A phenylalanine sits on one helical face of the target, an HPt domain-containing protein from the yeast family Saccharomycetaceae. Around it lie methionines, other nonpolar residues and a run of acidic side chains. The binder modelled against this face is a 118-residue nanobody.

Target sequence: MISNIPTEVIDWSILNEIISMDEDDPEFSKMLIRQYIEQVTTTFNDIGNELDTTKDLNKLNSLGHFLKGSSATLGLQRIAWVCERIQNLGKKRSAGLDEGTVKDDQYYLDLIREALKEAKVEFILAKKELHDYYKTDF

Starting nanobody: QVQLVESGGGLVQAGGSLRLSCAASGFTISGYINAWFRRAPGKEREFVAAIVGDEGKTFYTDSVKGRFTISRDHAKNTVSLQMNSLRPEDTAVYYCATIVLKPIVIYWGQGTRVTVSA

Predicted structure:
Amino acid sequence: MISNIPTEVIDWSILNEIISMDEDDPEFSKMLIRQYIEQVTTTFNDIGNELDTTKDLNKLNSLGHFLKGSSATLGLQRIAWVCERIQNLGKKRSAGLDEGTVKDDQYYLDLIREALKEAKVEFILAKKELHDYYKTDF
Amino acid sequence: QVQLVESGGGLVQAGGSLRLSCAASGFTISGYINAWFRRAPGKEREFVAAIVGDEGKTFYTDSVKGRFTISRDHAKNTVSLQMNSLRPEDTAVYYCATIVLKPIVIYWGQGTRVTVSA
């Protein structure tokens, strides 16, 4: 990926479309957010376990794809950006000069581990903004 | 391949009726949240109606309550929006959406234009 990371944690124009489904009480959008947070938490654990055990890059690609899609759907654009990197690394694609150079699996696994740390930081930041907006814990 | 295709839009006079249809392919609509959104000229896309859960509980934005009815036909794999007592402010491109909860994904149709003339 050659684009810069988005500057805003949440693209509110995307999330506001989902929020528009709420009435006076934001129960619908809060339910989606809670489901998302549960799924991301579980998937971060799955990525960590995969990195520590089976080390299957194809599985890591699929888990990154899952996280990118769900994050983008809710407007969590910084998480989506990092998770696209995990997805690409699972396909043995990295930013920069990877044309004509083949690396072993461990090279990509190490980069995925670093991206997972970044994704967890972005997840904390996103949860803080969502907490501030909804005035509730997730 | 997942697709949602809307139809039934057109030009109608105020007070008239239209029925929009959304045909789903590549998945079954059962077990998901099925919704209609609309985008009026110069505005952001906004929620219109949803049908949720196995029991088919429905939700509507205030401005359409009593005039619009969302429904599903599981055998035809379609979602419909019956629009009665149309007003010029209902003029918009109407989008069908399906919201999947695991993983969280929203599928959008291409939209169908509804124009309500005074």

Nothing here has been measured: every structure and every outcome is a prediction. Residues are numbered sequentially along each chain, not by an antibody scheme.

At the start, the nanobody's Ile33 in CDR1 and Ile99 in CDR3 lean against that phenylalanine, target Phe28. More of CDR3 spreads across the neighbouring helices, while the framework meets target Glu17, Ser20, Met21 and Glu23.

## Round 1: position 105

Q: With arginine in place of Val105 in CDR3, how well does the nanobody bind?

A: Probably better than before. Valine only grazes target Thr73, whereas arginine rests against target Gly69, so its longer reach may be what helps. Elsewhere, binder Phe59 picks up target Asp24 and Asp25, and binder Tyr60 gains a backbone hydrogen bond to that Asp24. Arg105 is kept.

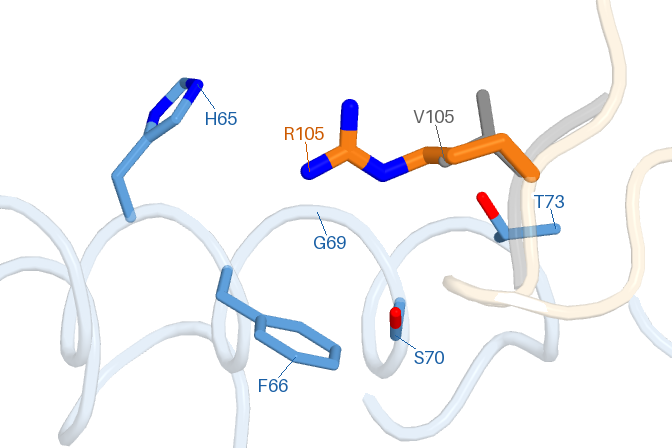
Arginine in place of Val105 near target Gly69 and Thr73, with the old side chain gray, the new one orange and target residues blue. These views use one predicted model apiece and draw its polar contacts as dashes; only those that persist from model to model count as bonds in the text.

## Round 2: position 99

Q: How does leucine in place of Ile99 in CDR3 look for binding?

A: Unremarkable, with predicted binding about the same. Leucine holds on to target Phe28 and Leu32 but lets go of Met21. Binder Phe37 gains target Glu17, while binder Ile106 loses target Ile18. The trade appears even, and Ile99 stays.

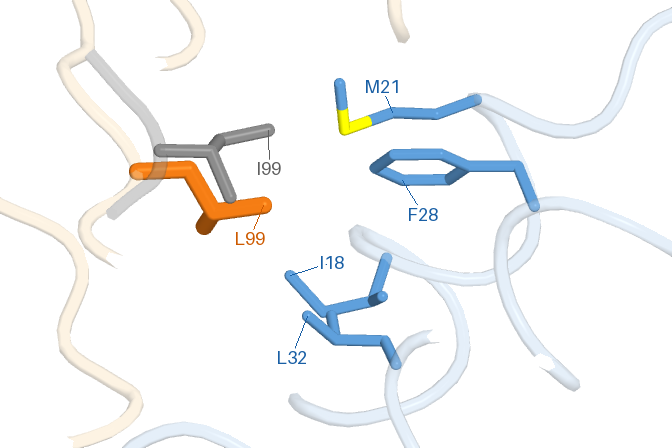
Leucine in place of Ile99, beside target Met21, Phe28 and Leu32.

## Round 3: position 105

Q: Does serine in place of Arg105 reduce affinity?

A: Yes, predicted affinity decreases. The contact with target Gly69 goes, and serine merely brushes target Thr73, as valine does. Both short side chains trail arginine, which supports the idea that reach matters. Arg105 remains.

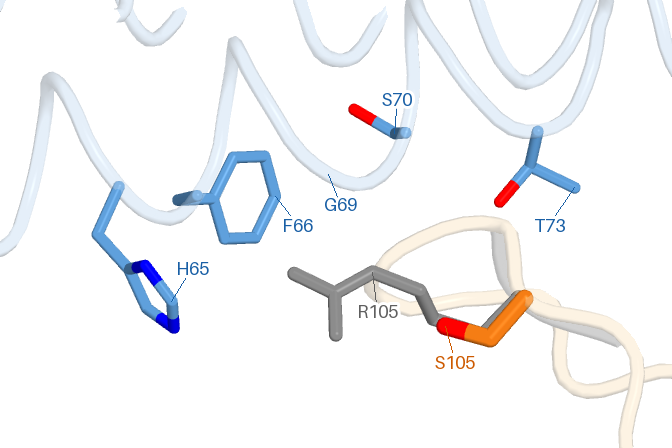
Serine in place of Arg105, near target Gly69 and Thr73.

## Round 4: position 102

Q: What is the expected effect of asparagine in place of Lys102 in CDR3?

A: It is expected to diminish binding. Lysine hardly meets target Gln39, and asparagine only skims that residue and target Phe66, so local contacts explain little. Farther off, binder Phe47 loses its backbone hydrogen bond to target Ser20. Lys102 stays.

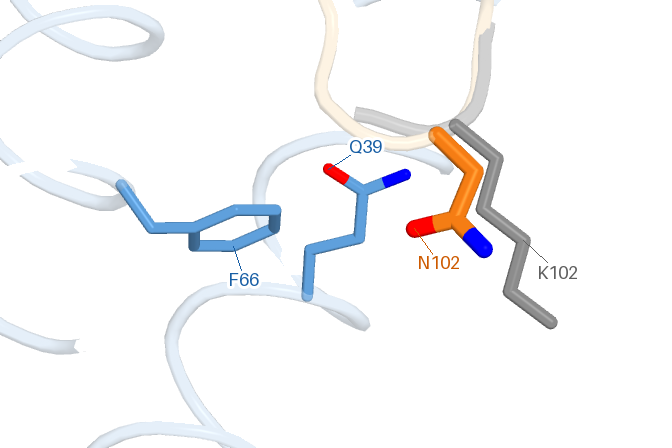
Asparagine in place of Lys102, near target Gln39 and Phe66.

## Round 5: position 55

Q: If we put aspartate in place of Glu55 in CDR2, do we lose affinity?

A: No, we are predicted to gain it. Neither side chain touches the target steadily, and binder Phe59 and Tyr60 actually lose the contacts they picked up in round 1. The contacts do not explain the gain, but Asp55 is carried forward.

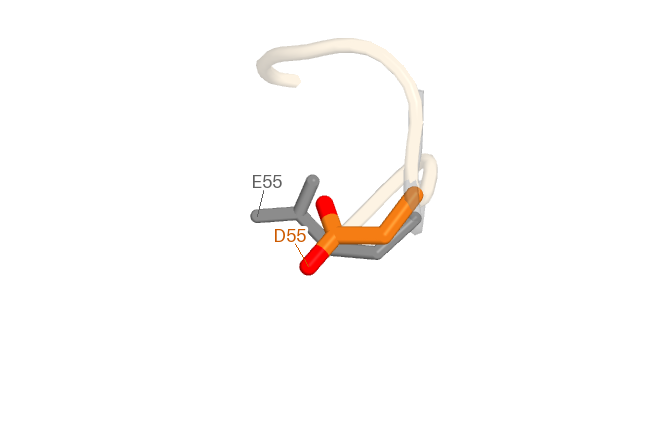
Aspartate in place of Glu55, with no target residue close enough to draw.

## Round 6: position 104

Q: With glutamine in place of Ile104 in CDR3, how well does the nanobody bind?

A: Probably far less well. Isoleucine nestles among target Gln35, Tyr36 and Leu74, with backbone hydrogen bonds to target Gln39 and Ser70. The glutamine variant cannot be placed reliably on the target, so its contacts are unknown. A polar amide plausibly suits this snug spot poorly, and Ile104 is retained.

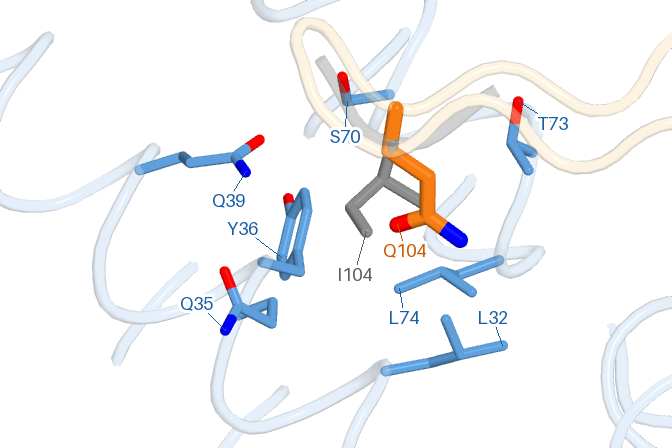
Glutamine in place of Ile104, laid onto the earlier design's pose among target Gln35, Tyr36, Gln39, Ser70 and Leu74.

## Round 7: position 106

Q: How does leucine in place of Ile106 in CDR3 look for binding?

A: Poor, as modelled binding deteriorates. Isoleucine sits against target Ile18 and Thr73, which leucine scarcely reaches. The bond from binder Phe47 to target Ser20 also goes, although binder Asp62 moves clear of the like charges of target Glu23 and Asp24. Isoleucine branches closer to the backbone and may simply fit better, so it stays.

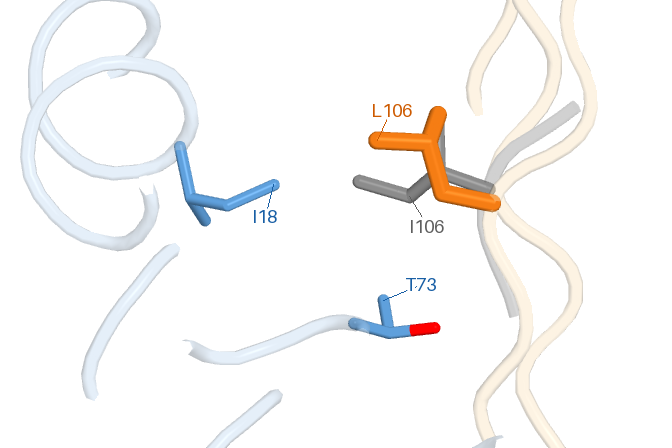
Leucine in place of Ile106, beside target Ile18 and Thr73.

## Round 8: position 104

Q: Does phenylalanine in place of Ile104 reduce affinity?

A: Yes, predicted affinity drops sharply. No trustworthy bound arrangement emerges to compare with isoleucine's fit against target Gln35, Tyr36 and Leu74. Being nonpolar is apparently not enough, and the rigid ring may be too bulky. The substitution is dropped.

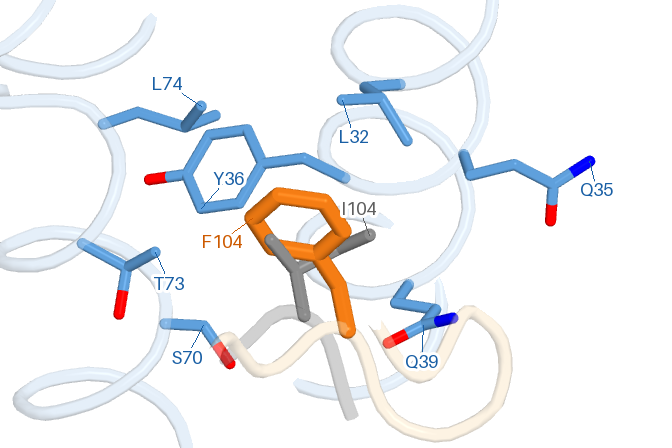
Phenylalanine in place of Ile104, with target Leu32, Gln35, Tyr36 and Leu74.

## Round 9: position 101

Q: What should we expect from phenylalanine in place of Leu101 in CDR3?

A: A large loss in predicted binding. Like leucine, the ring touches target Met31 and the backbone hydrogen bond to target Gln39 holds. It even adds target Leu32 and Gln35. However, binder Ile104 loses its backbone bond to target Gln39, and binder Phe47 its bond to target Ser20. The extra bulk may unseat other parts of the interface, and Leu101 stays.

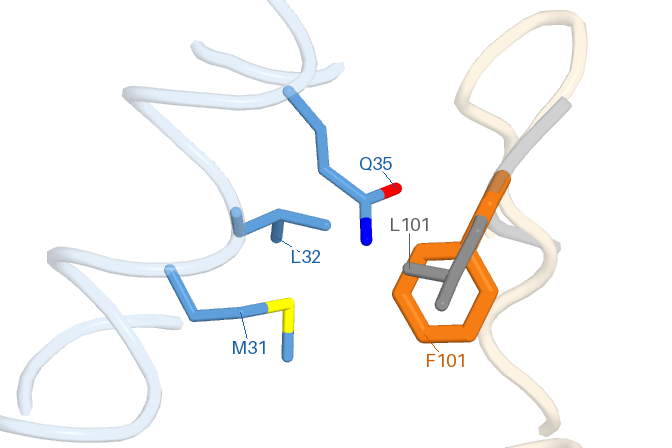
Phenylalanine in place of Leu101, beside target Met31, Leu32 and Gln35.

## Round 10: position 102

Q: If we put threonine in place of Lys102, do we lose affinity?

A: Yes, computed affinity falls. Either residue only glances off target Gln39, but the backbone bonds lost in round 9 go here too, even as binder Trp108 gains target Glu17. Since threonine and asparagine both cost the bond to target Ser20, lysine may support the binding geometry indirectly. It is kept.

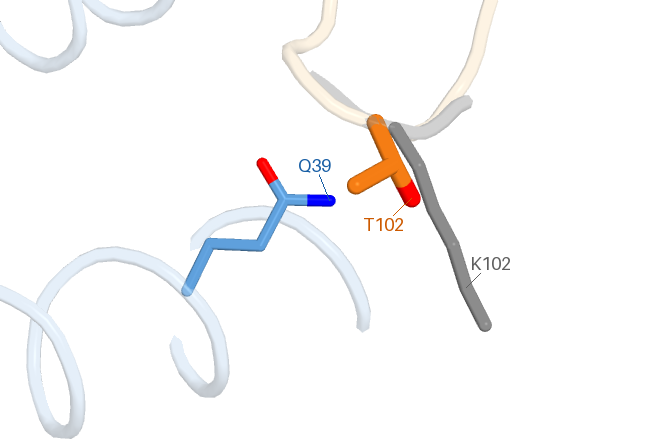
Threonine in place of Lys102, near target Gln39.

## Round 11: position 52

Q: With lysine in place of Val52 in CDR2, how well does the nanobody bind?

A: Probably far better. Valine has no lasting contact with the target, while lysine forms a salt bridge with target Asp25 and lies against target Phe28. Its long hydrocarbon stem and positive tip seem well matched to a ring beside an acid. Binder Phe59 and Tyr60 also regain their round 1 contacts, and binder Asp62 no longer sits near target Asp24. Lys52 joins the best design so far.

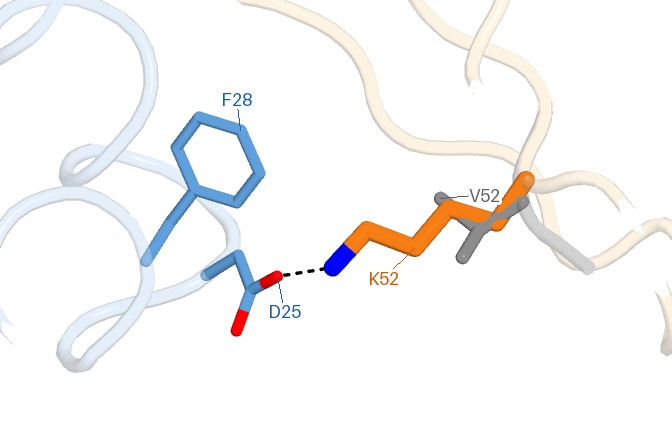
Lysine in place of Val52, beside target Asp25 and Phe28.

## Round 12: position 59

Q: How does asparagine in place of Phe59 in CDR2 look for binding?

A: Neutral, with little predicted change. Phenylalanine lies across target Asp24 and Asp25. Asparagine gives up the latter but still touches the former and hydrogen bonds to its backbone, which may compensate. Phe59 stays.

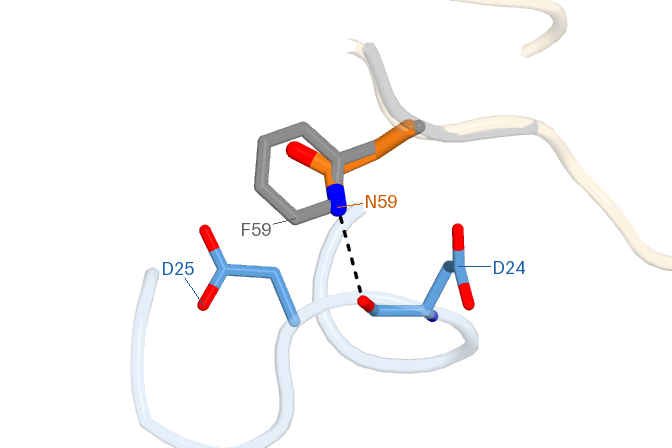
Asparagine in place of Phe59, beside target Asp24 and Asp25.

## Round 13: position 99

Q: With Lys52 and Asp55 now in the binder, does leucine in place of Ile99 reduce affinity?

A: No, predicted affinity seems steady. Leucine keeps target Phe28 and trades Met21 for Leu32. Binder Ile106 gains a backbone hydrogen bond to target Thr73 but loses target Ile18, and binder Leu101 loses target Met31. The changes again appear to cancel, and Ile99 remains.

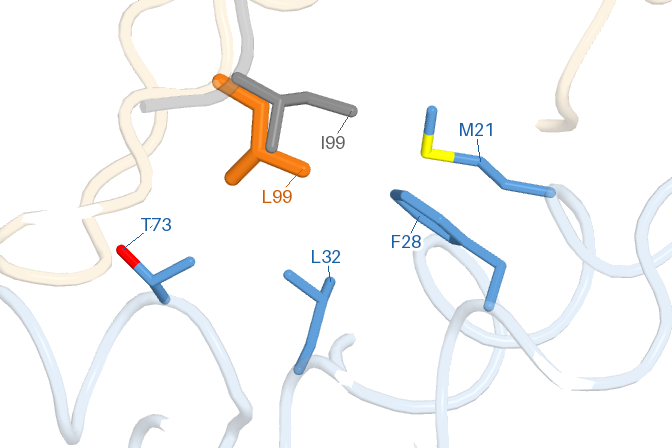
Leucine in place of Ile99, with target Met21, Phe28, Leu32 and Thr73.

## Round 14: position 104

Q: What is the expected effect of phenylalanine in place of Ile104, now that the binder carries Lys52?

A: It is expected to diminish binding greatly. This time the variant can be placed, with its backbone bonds to target Gln39 and Ser70 intact. The ring meets target Leu32, Thr73 and Leu74 but loses isoleucine's contact with target Gln35 and Tyr36, suggesting a mismatch of shape. Ile104 stays.

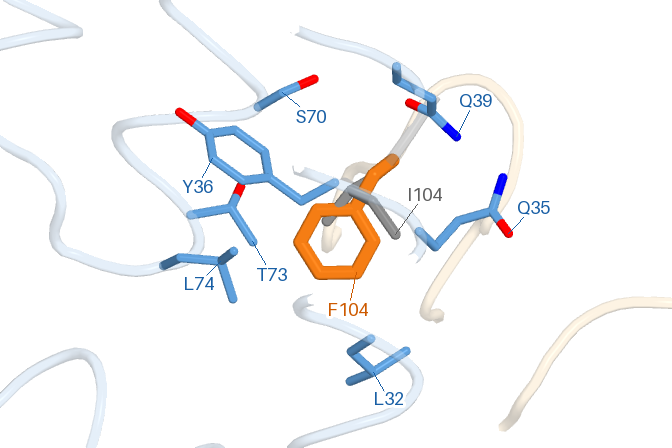
Phenylalanine in place of Ile104, among target Leu32, Gln35, Tyr36, Thr73 and Leu74.

## Round 15: position 56

Q: If we put aspartate in place of Gly56 in CDR2, do we lose affinity?

A: No, predicted affinity is roughly kept. Neither residue makes a stable contact with the target, which may be why the added charge matters little. Gly56 is retained.

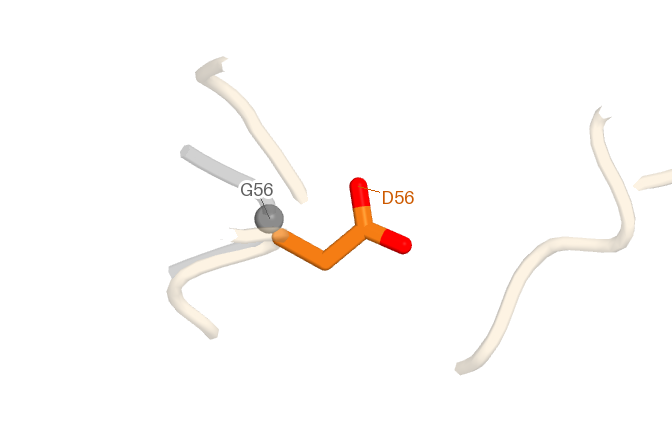
Aspartate in place of Gly56, with no target residue near enough to show.

## What the target wants

The best design overall comes from round 11. It carries Lys52, Asp55 and Arg105, and is predicted to bind far better than the start, with a confidently modelled interface.

Final nanobody: QVQLVESGGGLVQAGGSLRLSCAASGFTISGYINAWFRRAPGKEREFVAAIKGDDGKTFYTDSVKGRFTISRDHAKNTVSLQMNSLRPEDTAVYYCATIVLKPIRIYWGQGTRVTVSA

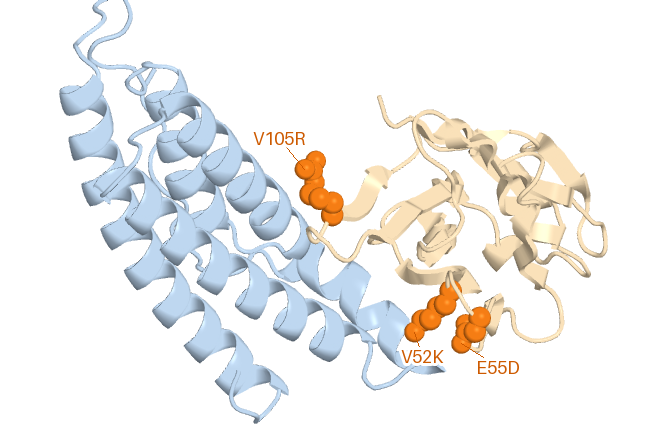
The final complex, with the target pale blue, the binder pale orange and the side chains that differ from the start as orange spheres.

The predictions favor a CDR3 of branched, nonpolar side chains: Ile104 against target Leu32, Gln35, Tyr36 and Leu74, Leu101 against target Met31, and Ile106 against target Ile18 and Thr73. Backbone hydrogen bonds to target Gln39 and Ser70 accompany that fit. Binder Ile33 and Ile99 cover target Phe28, while framework Phe37, Arg45 and Phe47 hold the target stretch from Glu17 to Met21.

Around that core, they favor long, positive side chains on the binder, above all Lys52 beside target Asp25 and Phe28, and also Arg105 at target Gly69. Binder Lys102 and Asp55 are preferred for reasons their direct contacts do not reveal. The binder tolerates leucine at 99, asparagine at 59 and aspartate at 56.

The predictions weigh most heavily against phenylalanine at binder position 101 or 104 and glutamine at 104. They also disfavor leucine at 106 and the shorter side chains tried at 102 and 105.